Target, an Lrp/AsnC family transcriptional regulator from Candidatus Bathyarchaeota archaeon: MNLKSGSEDEVCEALTEYPEVKEVAVIYGEYDALIKVKTENMKSLDTFIIEKLRSIPNIFLTATMLIAKQYK

Starting antibody Fv, numbered sequentially along each chain: VH: QVQLVESGGGVVQPGRSLRLSCAASGFTFSDYNMHWVRQAPGKGLEWVAIIYSDGETKYYADSVKGRFTISRDNSKNTLHLQMNSLRAEDTAIYYCARLGGPYGDGGTLRYDAVWGQGTTVTVSS VL: QSVLTQPPSVSEAPRQRVTISCSGSSSNIGRGTVNWYQQFPGKAPKLLIYYSNNRASGVSDRFSGSKSGTSASLAISGLQSEDEAYYYCAAKDLSTGATVFGGGTKLTVL

Folding the sequences together gives this model.
Amino acid sequence: MNLKSGSEDEVCEALTEYPEVKEVAVIYGEYDALIKVKTENMKSLDTFIIEKLRSIPNIFLTATMLIAKQYK
Amino acid sequence: QVQLVESGGGVVQPGRSLRLSCAASGFTFSDYNMHWVRQAPGKGLEWVAIIYSDGETKYYADSVKGRFTISRDNSKNTLHLQMNSLRAEDTAIYYCARLGGPYGDGGTLRYDAVWGQGTTVTVSS
Amino acid sequence: QSVLTQPPSVSEAPRQRVTISCSGSSSNIGRGTVNWYQQFPGKAPKLLIYYSNNRASGVSDRFSGSKSGTSASLAISGLQSEDEAYYYCAAKDLSTGATVFGGGTKLTVL
Repeated sequence: MNLKSGSEDEVCEALTEYPEVKEVAVIYGEYDALIKVKTENMKSLDTFIIEKLRSIPNIFLTATMLIAKQYK
Repeated sequence: QVQLVESGGGVVQPGRSLRLSCAASGFTFSDYNMHWVRQAPGKGLEWVAIIYSDGETKYYADSVKGRFTISRDNSKNTLHLQMNSLRAEDTAIYYCARLGGPYGDGGTLRYDAVWGQGTTVTVSS
Repeated sequence: QSVLTQPPSVSEAPRQRVTISCSGSSSNIGRGTVNWYQQFPGKAPKLLIYYSNNRASGVSDRFSGSKSGTSASLAISGLQSEDEAYYYCAAKDLSTGATVFGGGTKLTVL
């Protein structure tokens, strides 16, 4: 996620209140923050992104990556 | 108009159980994570437990873990605290509290906390 | 033992300014935001400040909050007798979702 400068703590702390959101971090690099999201299926993920995530102010770019297999 | 009302407090002996309830009104209860916070006589605030809006994700203070169970019924707008194996140190006013913003609020980061007036639990022999 | 450290009491004359400190750690204040609550004796707490520096609805602009590193401050200017109360800082433990409180500070207006 790319966030408005100076809003990282407010946005990230709000996301910790979301039951689908399992991890939240402010990061260095091309993106400002990373969240790990768990949903039951692809339809639930799309609903979460459209109705919950994109409704938060100061998030102006998101990139989604699906975990195909987790080793740790 | 936003309101939280606790009930179920009383005087009990150590080792006994009580069940606290909290009725919510004036807001969309199912959008919020809910907390119990207690205050022993003459002491500060102590966080007890949280239950998330999904009704499944729960966390407890170490002092109550294994003895207390938080639950909610989103269809009835009620929060509960089942307190088992009560001890003298559990004596406190117990507050039902909304301490965070709504889940999926349509883009505002503004919120206001809501506290009930509390229900008193006294554990004495 | 509160997780966040506040002075047990502060006092100041009317119309003066007072600050109440709140000291935490990198696991709470250092990673997130700080709320402040006002509690009159026999009453439930009331939110004053959220997200470290935003005033709750209906709260006088005499109240302001700030955060730096692992510490936060509540400032009250133009002290009035009705400001006598207990004040608590609070932060979220971002590893557990728990709310952690300071021990509270009793404000006395002299």

All structures, and all gains or losses in binding, were computed rather than measured.

## Mutant 1

Heavy-chain tyrosine 52, in CDR-H2, was mutated to threonine. The tyrosine hydrogen-bonded to the backbone of target Thr16 and lay against Glu17 and Pro19. Predicted binding was greatly reduced, and the mutant could not be placed reliably on the target. Threonine was probably too short to reach that backbone or cover the proline.

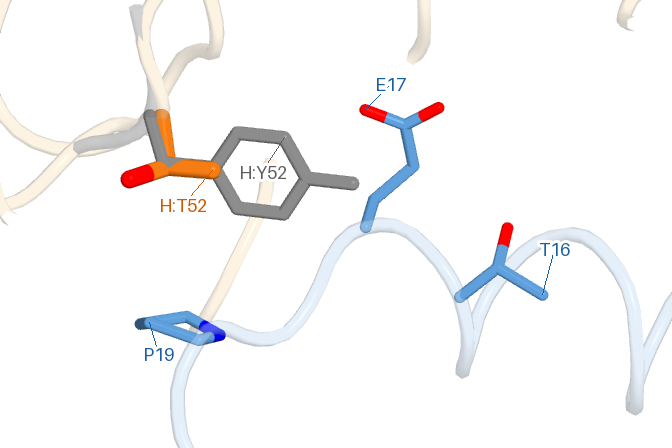
Heavy-chain tyrosine 52 (gray) to threonine (orange), overlaid on the earlier pose, with target Thr16, Glu17 and Pro19 in blue. These views use one predicted model apiece and draw its polar contacts as dashes; the description keeps to bonds found in a majority of the models.

## Mutant 2

The same heavy-chain tyrosine 52, with its contacts to target Thr16, Glu17 and Pro19, was changed to leucine. This mutant came out far behind the starting design in the prediction, with no dependable binding mode. Hydrophobic bulk apparently could not replace a flat ring tipped with a hydroxyl.

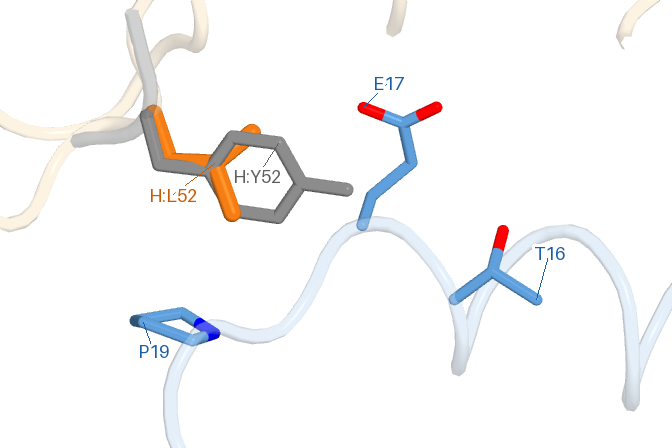
Heavy-chain tyrosine 52 to leucine, overlaid on the earlier pose beside target Thr16, Glu17 and Pro19.

## Mutant 3

In CDR-L3, light-chain leucine 94 was mutated to phenylalanine. The leucine only grazed target Glu13 and Thr16. Predicted binding improved, and the mutant became the working design. The phenylalanine rested against both residues, suggesting that its longer, broader side chain closed a gap along the target helix.

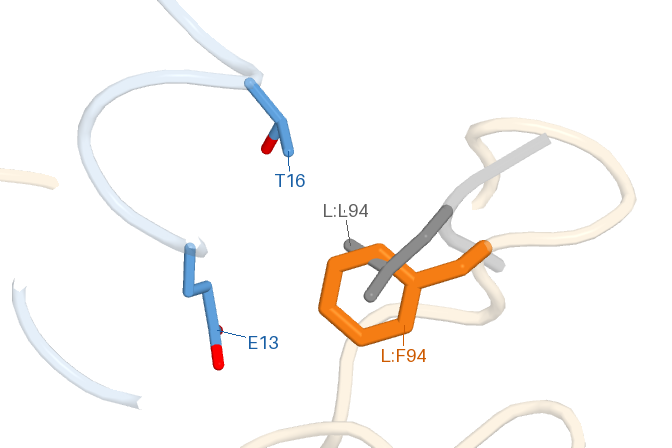
Light-chain leucine 94 to phenylalanine, with target Glu13 and Thr16.

## Mutant 4

Heavy-chain tyrosine 103, in CDR-H3, was changed to leucine. The tyrosine contacted target Tyr18, Pro19 and Lys52 and hydrogen-bonded to Glu20. The modelled interaction got stronger, and the mutation joined light-chain Phe94 in the working design. Leucine gave up the hydrogen bond and settled against target Glu17 and Tyr18. A compact nonpolar group may have fitted better where the helix turns into a loop.

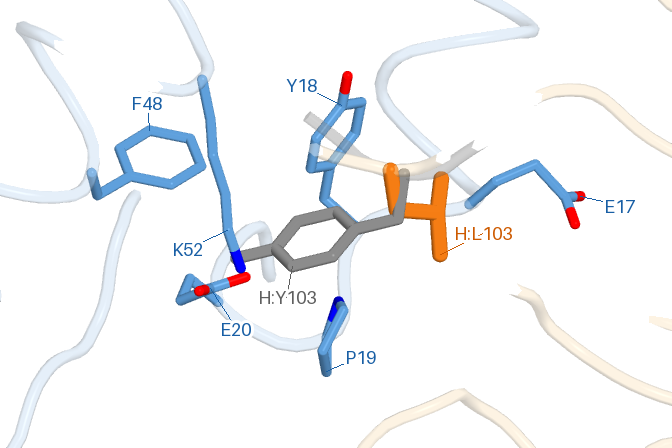
Heavy-chain tyrosine 103 to leucine, with target Glu17, Tyr18, Pro19, Glu20, Phe48 and Lys52.

## Mutant 5

Heavy-chain aspartate 54, a CDR-H2 residue lying against target Pro19, was mutated to tyrosine. The change was predicted to be very harmful and left the binding mode uncertain. Although aromatic rings often stack well on proline, there may have been too little room for one here.

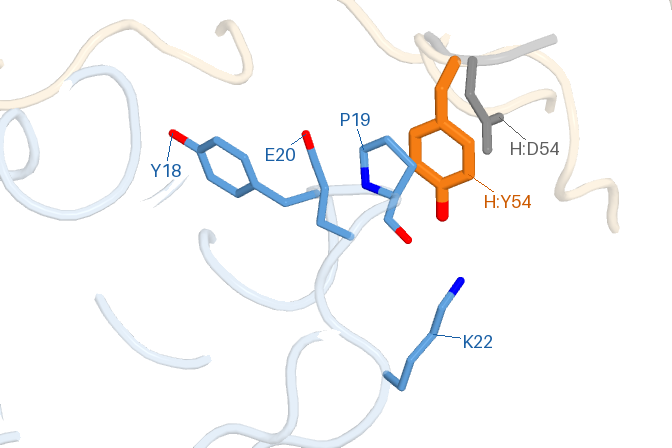
Heavy-chain aspartate 54 to tyrosine, overlaid on the earlier pose near target Tyr18, Pro19, Glu20 and Lys22.

## Mutant 6

In CDR-H3, heavy-chain glycine 104 was changed to asparagine. The glycine made only glancing contact with target Glu51 and Lys52. The mutant fell far behind the working design in the prediction, and no credible complex emerged. A side chain may have crowded the target helix, or the loop may have needed glycine's backbone freedom.

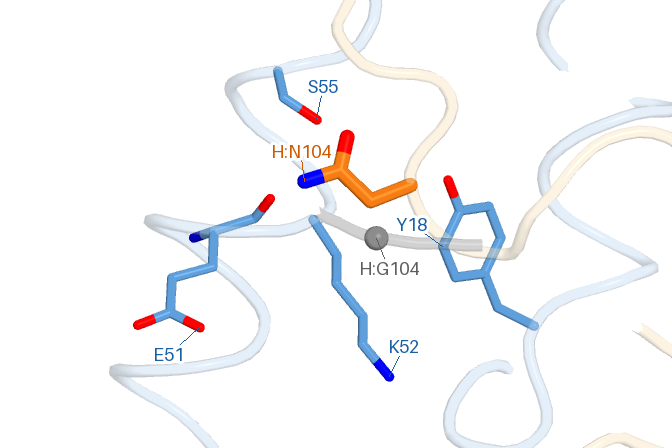
Heavy-chain glycine 104 to asparagine, overlaid on the earlier pose near target Tyr18, Glu51, Lys52 and Ser55.

## Mutant 7

Light-chain tyrosine 51, which lay against target Glu10 from CDR-L2, was mutated to valine. Predicted binding dropped sharply, and the antibody's position on the target was unresolved. The ring had probably covered the nonpolar stem of the glutamate, a surface beyond the reach of valine.

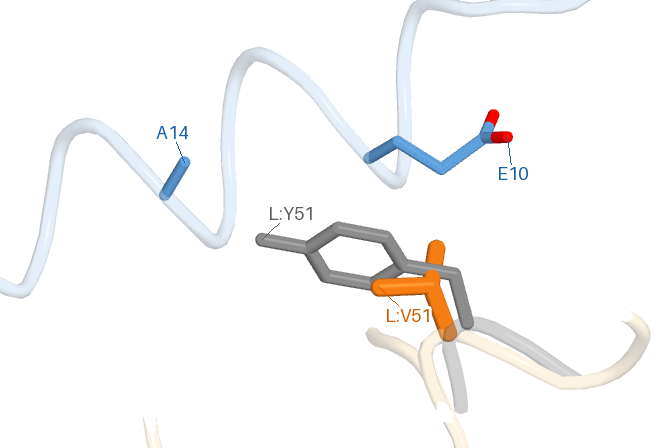
Light-chain tyrosine 51 to valine, overlaid on the earlier pose beside target Glu10 and Ala14.

## Mutant 8

Light-chain threonine 33, in CDR-L1, was changed to leucine. The threonine sat against target Asp9, Glu10 and Glu13 and hydrogen-bonded to Glu13 through both backbone and side chain. The modelled interaction got weaker.

Leucine kept the packing and the backbone bond but had no hydroxyl to offer Glu13. The salt bridge between light-chain framework Lys67 and target Asp9 also disappeared, as did the contacts of light-chain Phe94 with target Glu13 and heavy-chain Leu109 with target Ile56. The larger residue may have nudged the whole interface out of position.

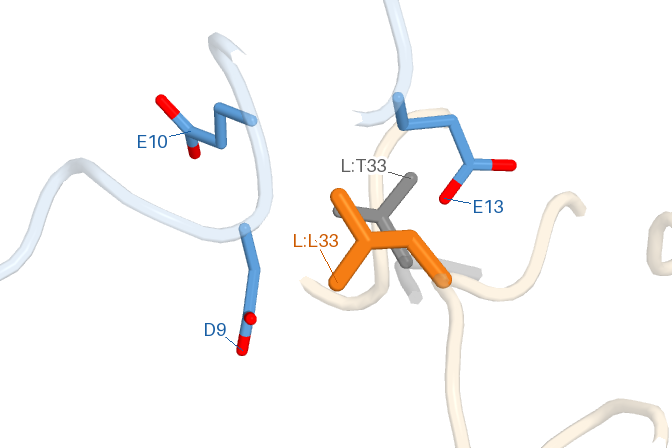
Light-chain threonine 33 to leucine, with target Asp9, Glu10 and Glu13.

## Mutant 9

Heavy-chain tyrosine 52 was mutated to arginine. In the working design, the tyrosine bonded to the backbone of target Thr16 and covered Glu17, Tyr18 and Pro19. Predicted binding was much reduced, with no trustworthy placement. Arginine offered length, hydrogen-bond donors and a charge complementary to Glu17, so its outcome, alongside those of threonine and leucine, suggested that the site depended on tyrosine's rigid shape.

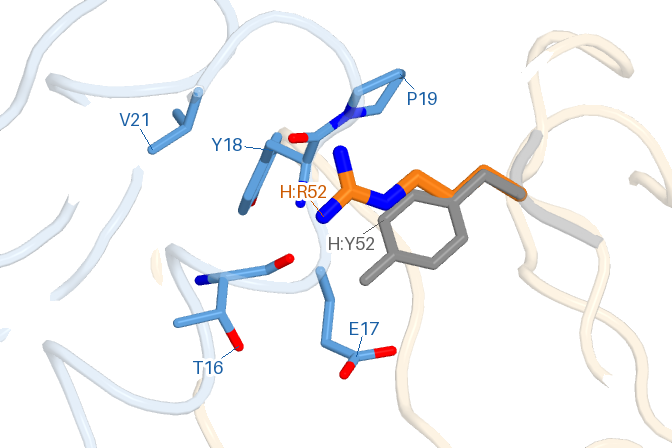
Heavy-chain tyrosine 52 to arginine, overlaid on the earlier pose near target Thr16, Glu17, Tyr18, Pro19 and Val21.

## Mutant 10

Light-chain threonine 33, nestled against target Asp9, Glu10 and Glu13, was changed to glycine. The mutant came out far behind in the prediction and lacked a well-defined binding mode. Removing the side chain eliminated both the hydroxyl and the packing surface, and may also have loosened the backbone that bonded to Glu13.

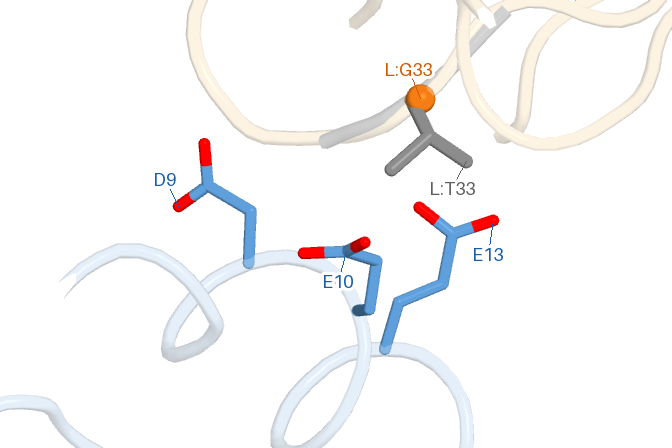
Light-chain threonine 33 to glycine, overlaid on the earlier pose beside target Asp9, Glu10 and Glu13.

## Mutant 11

Heavy-chain glycine 106, a CDR-H3 residue that brushed target Glu51 and Ser55, was mutated to alanine. This was predicted to be harmful. Alanine made similarly faint contact, now with target Tyr18 and Ser55. These contacts did not explain the loss, though the methyl group may have restricted the loop's conformation.

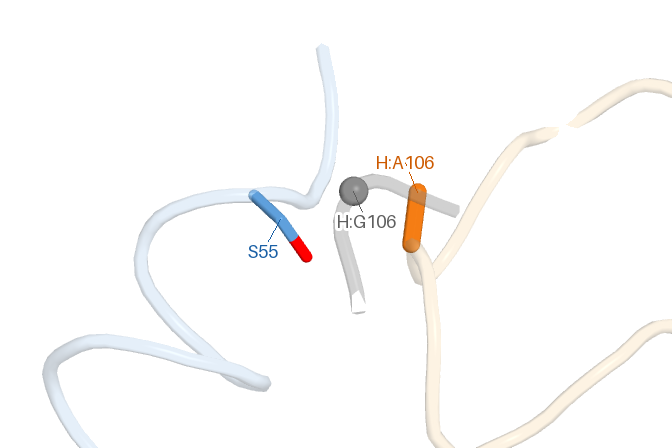
Heavy-chain glycine 106 to alanine, with target Ser55.

## Mutant 12

Light-chain threonine 33 was mutated to tyrosine, replacing the small side chain that met target Asp9 and Glu10 and bonded to Glu13. The modelled interaction became far weaker, and no arrangement of the complex was convincing. Tyrosine also carries a hydroxyl, but at the end of a ring that was probably too large to fit against this helix.

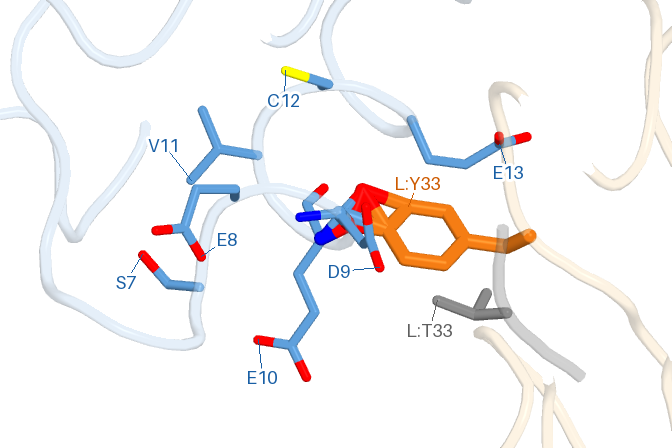
Light-chain threonine 33 to tyrosine, with target residues Ser7 through Glu13.

## Mutant 13

Heavy-chain leucine 103, which rested on target Glu17 and Tyr18, was changed to aspartate. Predicted binding was reduced. The aspartate held no lasting contact with the target, although neighbouring heavy-chain Pro102 now met target Tyr18. Unlike leucine or tyrosine, a short carboxylate offered little nonpolar surface, and target Glu17 and Glu20 may have repelled it.

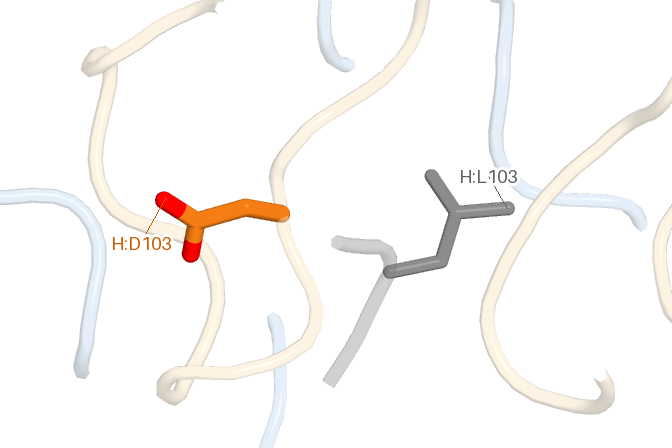
Heavy-chain leucine 103 to aspartate, with the earlier binder overlaid on the new pose and no target residue close enough to draw.

## Mutant 14

In CDR-L3, light-chain glycine 97 was mutated to asparagine. The glycine had no persistent contact with the target. The mutant came out ahead in the prediction and became the working design, retaining light-chain Phe94 and heavy-chain Leu103. Asparagine also stayed clear of the target, while heavy-chain Leu109 exchanged its contact with target Pro57 for one with Asn58. The gain had no clear explanation in the contacts and may have arisen indirectly through loop shape.

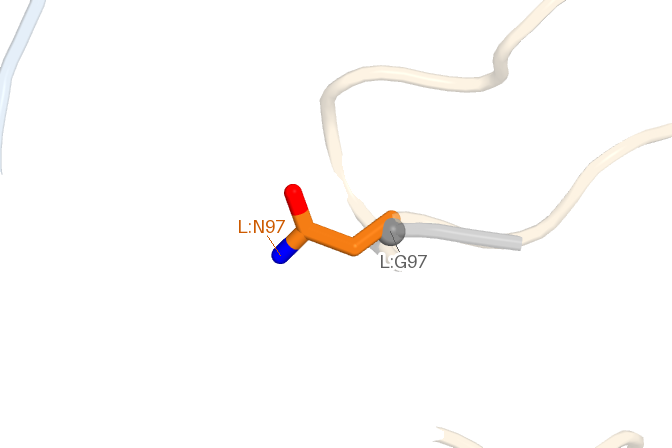
Light-chain glycine 97 to asparagine, with no target residue close enough to draw.

## Mutant 15

Light-chain alanine 98, another CDR-L3 residue without a stable target contact, was changed to serine. Predicted binding was essentially unchanged, and the mutation was not kept. Serine likewise did not engage the target, so its hydroxyl presumably found no partner there.

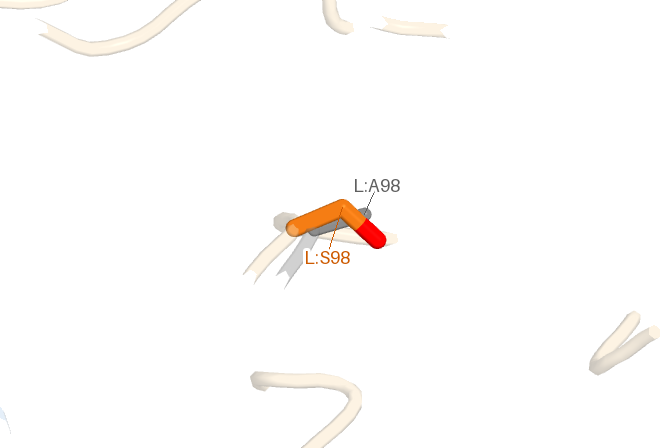
Light-chain alanine 98 to serine, with no target residue close enough to draw.

## Mutant 16

Heavy-chain threonine 57, which skimmed target Pro19 from CDR-H2, was mutated to aspartate. The change was predicted to be harmless but brought no clear gain, and the working design kept its threonine. Aspartate lightly touched target Pro19 and Lys22 without forming a salt bridge. This peripheral position was probably too loosely engaged for the charge to matter.

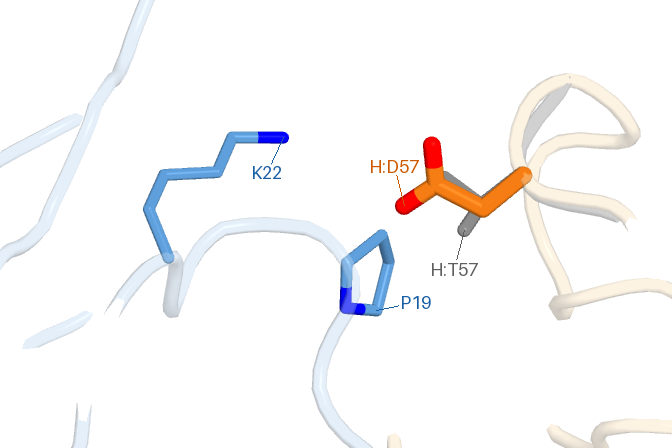
Heavy-chain threonine 57 to aspartate, with target Pro19 and Lys22.

## Mutant 17

Light-chain threonine 33 was changed to serine. In the working design, the threonine lay against target Asp9 and Glu10 and bonded to Glu13 through backbone and side chain. The modelled interaction weakened.

Serine preserved the hydrogen bonding but no longer packed against Asp9 or Glu10. The salt bridge from light-chain Lys67 to target Asp9 and the contact of heavy-chain Leu109 with target Ile56 were lost too. Together with the leucine, glycine and tyrosine mutants, this suggested that the site needed threonine's hydroxyl and methyl group in one small side chain.

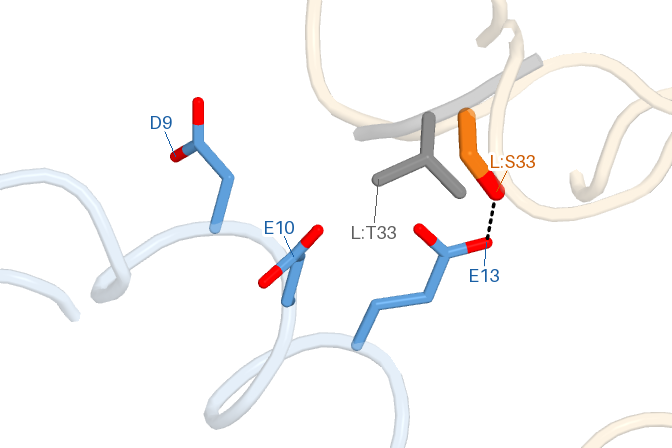
Light-chain threonine 33 to serine, with target Asp9, Glu10 and Glu13.

## Final design and target preferences

Mutant 14 was the best design overall, combining light-chain leucine 94 to phenylalanine, heavy-chain tyrosine 103 to leucine and light-chain glycine 97 to asparagine. Its predicted binding was greatly improved over the start, although confidence in the modelled interface was only moderate.

Final sequence: VH: QVQLVESGGGVVQPGRSLRLSCAASGFTFSDYNMHWVRQAPGKGLEWVAIIYSDGETKYYADSVKGRFTISRDNSKNTLHLQMNSLRAEDTAIYYCARLGGPLGDGGTLRYDAVWGQGTTVTVSS VL: QSVLTQPPSVSEAPRQRVTISCSGSSSNIGRGTVNWYQQFPGKAPKLLIYYSNNRASGVSDRFSGSKSGTSASLAISGLQSEDEAYYYCAAKDFSTNATVFGGGTKLTVL

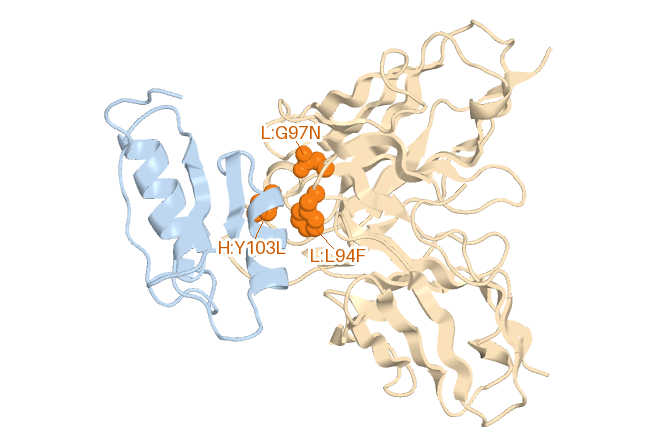
The final complex, with the target in pale blue, the binder in pale orange and the mutated side chains as orange spheres.

The predictions favored a binder that followed the target's acidic helix from Asp9 to Glu17 and covered the loop at Tyr18 and Pro19. Along the helix, they favored a small, branched hydroxyl residue at light-chain Thr33 for Glu13, and aromatic rings at light-chain Tyr51 over Glu10 and light-chain Phe94 over Glu13 and Thr16. At the loop, they favored heavy-chain Tyr52, bonding to the target backbone, with a small Asp54 and a compact, nonpolar Leu103 nearby. Light-chain Asn97 helped without touching the target.

Other contacts were never tested by mutation. Light-chain Lys67 and Lys92 formed salt bridges with target Asp9 and Glu17, respectively, and Lys92 also bonded to Thr16. Heavy-chain Asn33 hydrogen-bonded to target Glu17, and heavy-chain Leu109 lay against target Glu10, Val11, Ile56 and Asn58.

The predictions argued against replacing heavy-chain Tyr52 or light-chain Tyr51 with non-aromatic residues, enlarging or trimming light-chain Thr33, placing a bulky ring at heavy-chain 54 or a negative charge at heavy-chain 103, and adding side chains to heavy-chain Gly104 or Gly106.